The target was a Rieske domain-containing protein.

Target sequence: MARLVKVGDINELTPGQGKLVQVDGQDIALFNVNGTYYAMGAVCPHEEGPLHEGEVDGDTIICPWHSYDFNVKTGECSVDSELRVTTYVVKTEGKDLLIEVA

Starting binder sequence: GFTLDDAREAMPGASEALVERFHRAVLEQMRLLLGMSEAEFERREPEVFERYASPADLKALGGFVKRALRRGETDIDAIVRDFLERIIEAQR

Here is the predicted structure of the unmutated complex.
């Protein structure tokens, strides 16, 4: 069954900012996209670049290494349809940020 | 190779003038980085792109250039060279 894991506070993540968290030994990137929070795997599937350091451009995260981009809602890469990152549901409870994991 | 149609696909929505300038910059900077003459590059272009820059890399380059221009950068050759240097180094 899915469970919620607290990964931070809404005040720690301003619009356009990314942050690295670890849940169950996995690196997950959190982003604030215009006040909505999204989460995806932090390791770029292209060459393992750090997606949490990526630029937020609309609904996409641009990997800082080779500019491969990933949609925050779907995890899909627009330049290579074979590449995808896992996405996670982010919820807020008061000021707490939580990720839903299996 | 890297065709004008490939350049157009890498820059969706860009003007034809920008697509043509981008296409020319990619070919010229790839050739210069690899130290090839124009004749040598024309002969070896398919091998060069197969070895050093995937179609996905070139689409990512198109986005990289568009974002740089949006930030106010103006030297497309320099922008393309900076990107290509990184992907060539990553392949070796």
């Amino acid at each position: 069954m899915a469970r919620l894991v607290k990964v931070g506070d809404i005040n720690e993540l301003t619009p356009g900012q990314g942050k690295l968290v670890q849940v169950d030994g996995q690196d997950i990137a959190l982003f604030n996209v215009n006040g909505t929070y999204y989460a995806m795997g932090a390791v770029c599937p292209h060459e393992e670049g750090p997606l949490h350091e990526g630029e937020v451009d609309g609904d996409t995260i641009i990997c800082p290494w080779h500019s491969y981009d990933f949609n925050v809602k779907t995890g899909e890469c627009s330049v290579d349809s074979e590449l995808r990152v896992t996405t996670y549901v982010v919820k807020t409870e008061g000021k707490d940020l939580l990720i839903e994991v299996a | 190779g890297f065709t004008l149609d490939d350049a157009r696909e890498a820059m969706p929505g860009a003007s034809e003038a920008l697509v043509e300038r981008f296409h020319r910059a990619v070919l010229e900077q790839m050739r210069l980085l690899l130290g090839m003459s124009e004749a040598e590059f024309e002969r070896r272009e398919p091998e060069v792109f197969e070895r050093y820059a995937s179609p996905a890399d070139l689409k990512a380059l198109g986005g990289f250039v568009k974002r740089a221009l949006r930030r106010g950068e103006t030297d497309i050759d320099a922008i393309v060279r900076d990107f290509l240097e990184r992907i060539i180094e990553a392949q070796r």

All structures and changes in binding were computed and scored by a prediction model, with nothing measured at the bench.

## Mutant 1: D57Y

The D57Y mutant was predicted to bind far worse than the starting binder, which remained the parent sequence. Binder D57, in helix 4, had held target Y68 through hydrogen bonds, including a backbone bond. With tyrosine there, the model could not place the binder reliably. A bulky ring probably could not reproduce the short aspartate's bonding geometry.

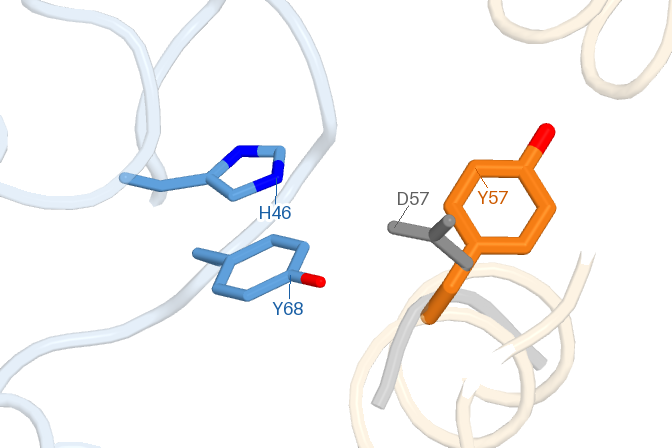
D57Y laid onto the parent's pose, with the old side chain gray, the new one orange, and target H46 and Y68 blue. Each close-up shows one of several predicted models, with close polar atoms joined by dashes; the text follows the consensus of the predictions, so the two can differ.

## Mutant 2: A60L

A60L was expected to hurt binding badly and was dropped. Binder A60, a turn further along helix 4, had rested against target S67 and Y68, and the leucine version gave no dependable complex. Alanine lets a helix lie very close to a strand, so the larger side chain may have forced the two apart.

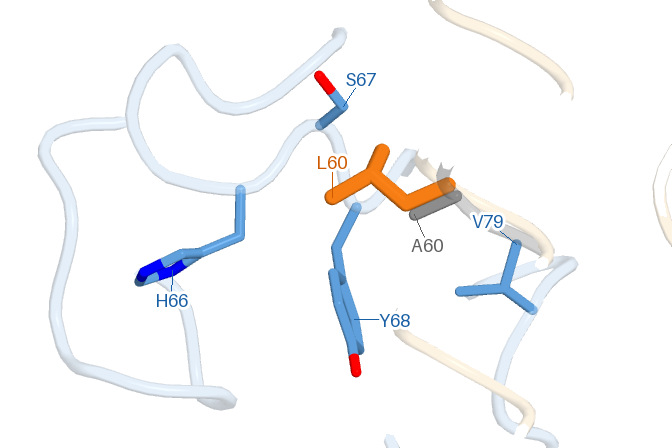
A60L overlaid on the parent's pose, with target H66, S67, Y68 and V79.

## Mutant 3: K59Y

K59Y was computed to be strongly unfavorable. Binder K59, in helix 4, had leaned on target V79, a pairing that lysine's flexible hydrocarbon stem allows. Tyrosine's rigid ring may have fitted less easily, but the mutant's placement was too uncertain to show this. Lysine stayed.

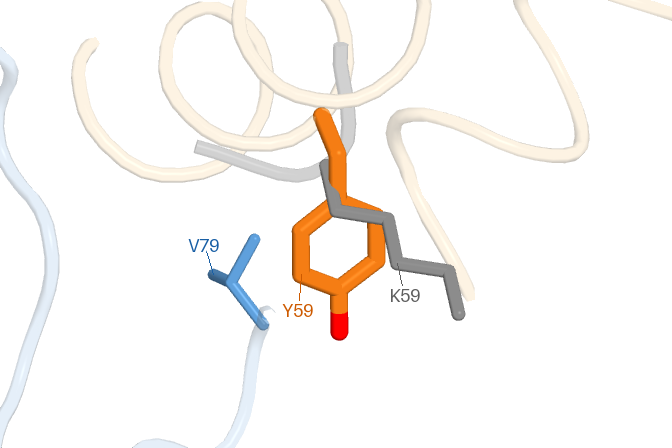
The binder's K59Y swap beside target V79.

## Mutant 4: A56F+F64R

Together, A56F+F64R were predicted to destabilize the complex severely, and neither was kept. In binder helix 4, A56 had nestled against target Y68, V79 and D80, while F64 only grazed target S67. No trustworthy arrangement emerged for the mutant. Crowding at position 56, a new charge at 64, or both could have been responsible.

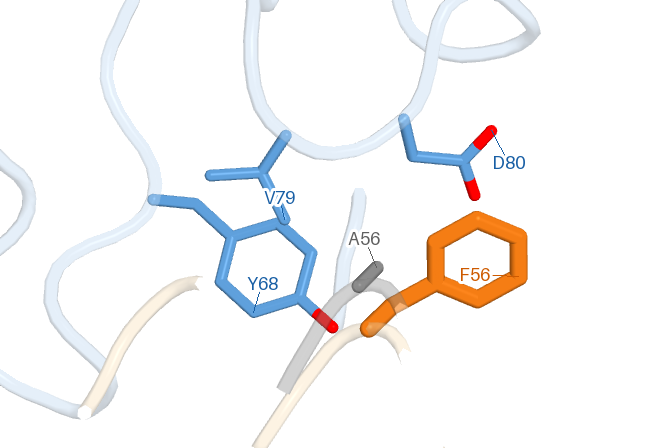
The A56F swap among target Y68, V79 and D80.

## Mutant 5: I87V

I87V was about level with the parent sequence by the score and was not adopted. Binder I87, in helix 5, had lain against target H66, whereas valine, one carbon smaller, hardly reached it. Loosening this contact at no apparent cost suggested that it contributed little.

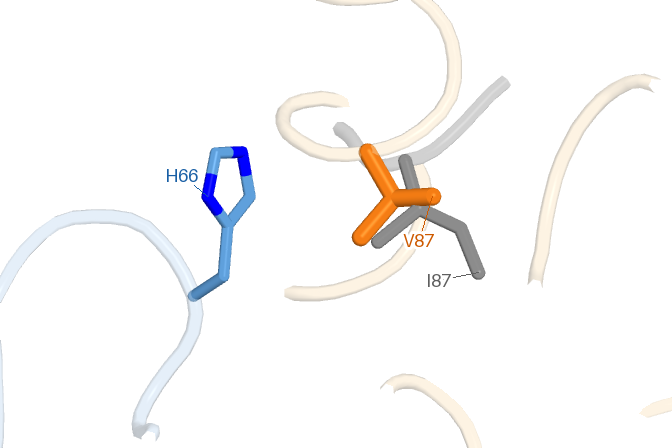
The binder's I87V swap next to target H66.

## Mutant 6: D57E+R70Q

D57E+R70Q was far inferior by the score, leaving the parent sequence unchanged. Binder D57 had hydrogen-bonded to target Y68, and binder R70, also in helix 4, had formed a salt bridge with the target's own D57. The mutant had no convincing docked position. Glutamate's extra length or glutamine's lack of charge might explain that, but their effects could not be separated.

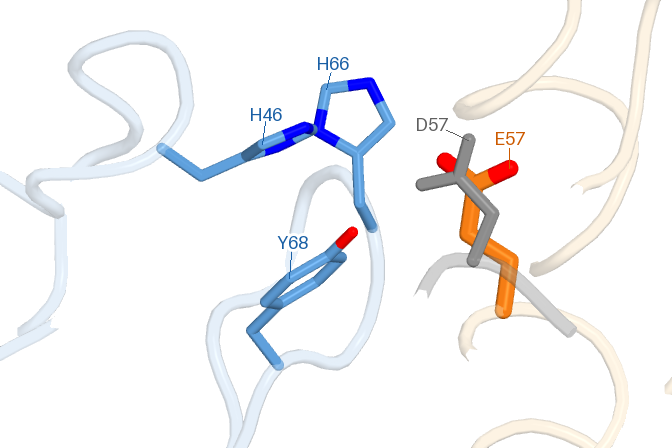
The binder's D57E swap with target H46, H66 and Y68.

## Mutant 7: R67M

With R67M, the design was predicted to bind much worse, so arginine stayed. Binder R67, in helix 4, had lain across target I62. Methionine can make similar nonpolar contacts, yet the binding mode became uncertain. Arginine's charge may have mattered near the target's acidic E55 and D57, although it had formed no salt bridge there.

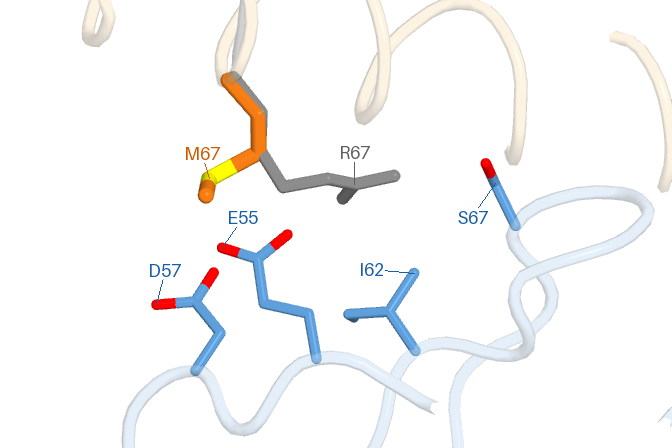
R67M superimposed on the parent's pose, with target E55, D57, I62 and S67.

## Mutant 8: A56L

A56L was computed to be highly unfavorable and was discarded. The close fit of binder A56 against target Y68, V79 and D80 gave way to a poorly defined complex. Unlike mutant 4, this swap isolated position 56, strengthening the inference that the site had little room for a large side chain.

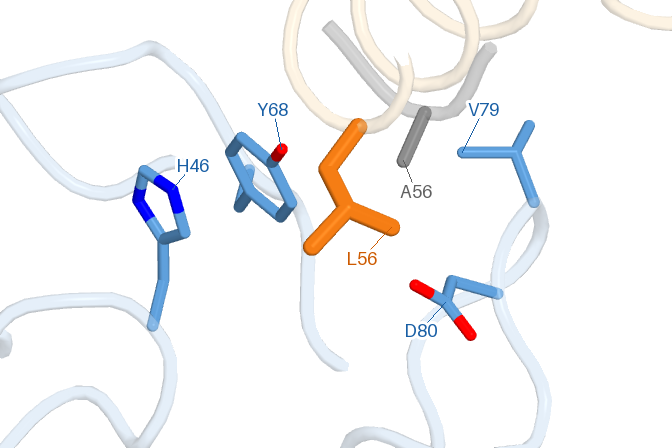
The A56L swap with target H46, Y68, V79 and D80.

## Mutant 9: L18E+A60M

The pair L18E+A60M was expected to hurt greatly and was not carried forward. Binder L18, in helix 2, had made no lasting target contact, while A60 sat against target S67 and Y68. The mutant could not be positioned with confidence. Crowding by methionine would agree with A60L, but a charge at position 18 might also have disturbed the binder's fold.

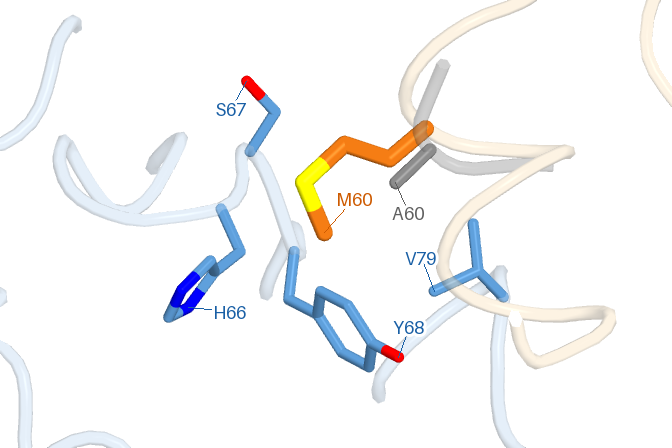
A60M laid over the parent's pose, with target H66, S67, Y68 and V79.

## Mutant 10: F83I

F83I was predicted to destabilize the complex sharply and was rejected. Binder F83, in helix 5, had pressed against H66 in a target loop, and isoleucine left no reliable interface to inspect. Isoleucine branches right beside the backbone, so its shape may have been unsuitable even though it preserved the nonpolar character.

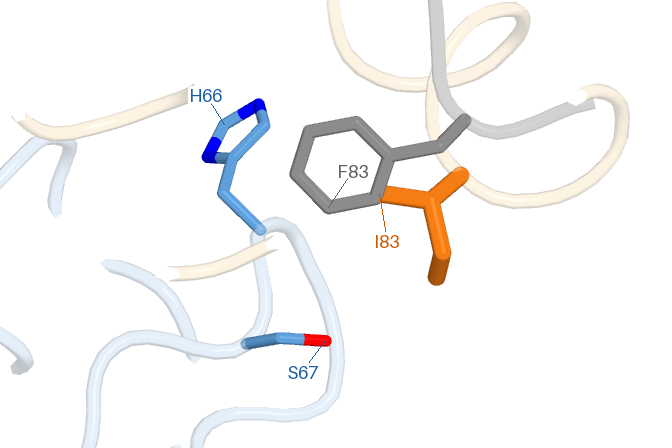
The F83I swap beside target H66 and S67.

## Mutant 11: F83H

The F83H mutant was predicted to bind far better and became the parent sequence. Where phenylalanine had simply rested on target H66, histidine contacted both H66 and S67, hydrogen-bonding to the H66 backbone and to S67. Its smaller ring carries nitrogens that can pair with such polar groups.

Elsewhere, binder R71 gained a salt bridge with target E55, and binder R86 a hydrogen bond to the backbone of target W65. The benefit may therefore have come partly from better seating of both helices.

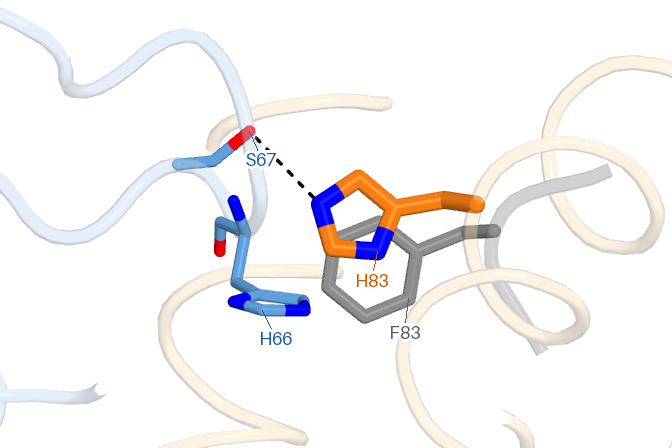
The F83H swap beside target H66 and S67.

## Mutant 12: R67I+R70H

Against the new parent sequence, R67I+R70H was far inferior by the score, and both arginines were retained. Binder R67 had covered target I62, and binder R70 had paired with target D57; the mutant's placement was unreliable. Both swaps shortened a side chain and reduced positive charge near acidic target residues, so either could have contributed.

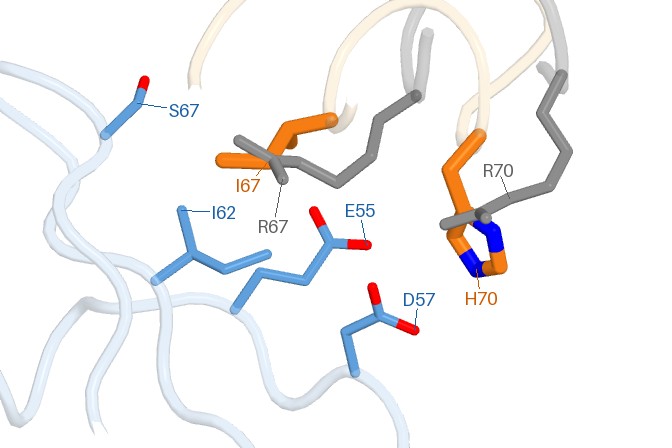
R67I+R70H with target E55, D57, I62 and S67.

## Mutant 13: H83F+I87N

H83F+I87N was computed to be very unfavorable and was set aside. The restored binder phenylalanine still met target H66 but lacked histidine's hydrogen bonds, and the bridge from binder R71 to target E55 disappeared. Binder position 87 only brushed target H66 before and after. Undoing F83H could plausibly account for the loss, though a cost from asparagine was not excluded.

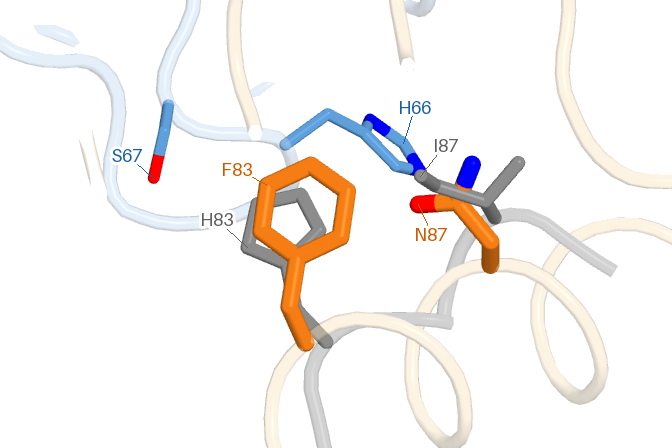
H83F+I87N next to target H66 and S67.

## Mutant 14: H83L

H83L was expected to help binding and entered the parent sequence. Leucine kept contact with target H66 but gave up histidine's hydrogen bonds. Meanwhile, binder F64 settled against target S67, and binder R86 gained a hydrogen bond to the backbone of target P64.

Polar bonds from position 83 thus appeared dispensable. Shape offered a more consistent explanation: leucine and histidine are both smaller than phenylalanine, and both branch further from the backbone than isoleucine.

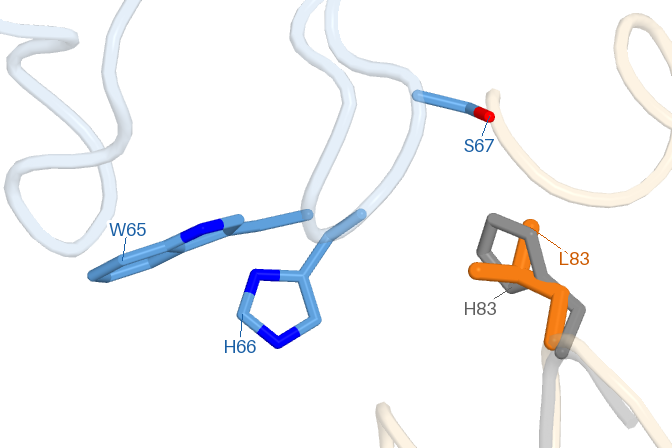
The H83L swap with target W65, H66 and S67.

## Mutant 15: D57E+F64L

The D57E+F64L mutant was predicted to bind far worse, so the parent sequence stood. Binder D57 had hydrogen-bonded to target Y68 and binder F64 had lain against target S67, but no credible complex remained after the swaps. D57E had also featured in mutant 6, which cast suspicion on the longer acid, although it was never tested alone.

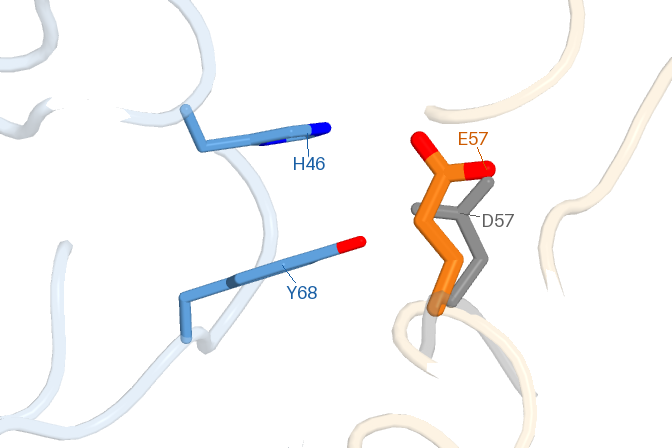
The binder's D57E swap laid onto the parent's pose, with target H46 and Y68.

## Mutant 16: F64H+I87V

F64H+I87V was superior by the score, and both swaps were carried forward. Binder H64 replaced phenylalanine's packing with a hydrogen bond to target S67, a natural partner for a polar ring. Binder V87, like the isoleucine before it, only skimmed target H66, and binder R86 lost its bond to the target P64 backbone. The new hydrogen bond was a plausible contributor, but I87V had been neutral only in a different background, so neither swap could take sole credit.

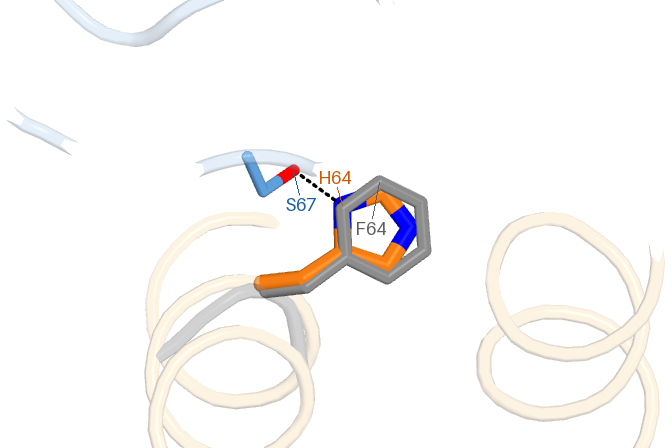
The F64H swap beside target S67.

## What the predictions favor

Mutant 16 was the best design overall. It differed from the start by F64H+F83L+I87V and was predicted to bind far better, with a confidently modelled interface.

Final binder sequence: GFTLDDAREAMPGASEALVERFHRAVLEQMRLLLGMSEAEFERREPEVFERYASPADLKALGGHVKRALRRGETDIDAIVRDLLERVIEAQR

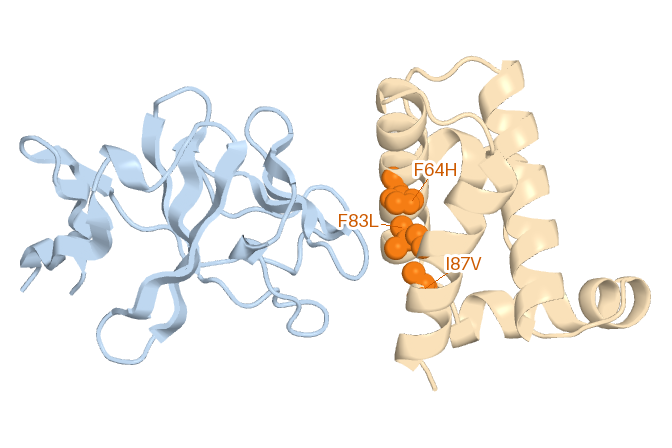
The whole final complex, with the target pale blue, the binder pale orange, and side chains that differ from the start as orange spheres.

Binder helix 4 carried most of the interface. Against target S67, Y68 and V79, the predictions favored small alanines at binder positions 56 and 60, a hydrogen-bonding aspartate at 57 and a flexible lysine at 59. The best design also had a histidine at 64, bonded to target S67. Further along, long, positive side chains were favored: binder R67 lay against target D57 and I62, while binder R70 and R71 formed salt bridges with target D57 and E55, respectively.

Binder helix 5 held the target loop containing W65 and H66. Leucine was favored at binder position 83, followed by histidine, and binder R86 hydrogen-bonded to both loop residues. Position 87 accepted isoleucine or valine.

The predictions argued against added bulk at binder positions 56 and 60, tyrosine at 57 or 59, methionine at 67, and isoleucine or phenylalanine at 83. Glutamate at 57 and loss of the arginine at 70 also looked best avoided, though that evidence came only from paired swaps.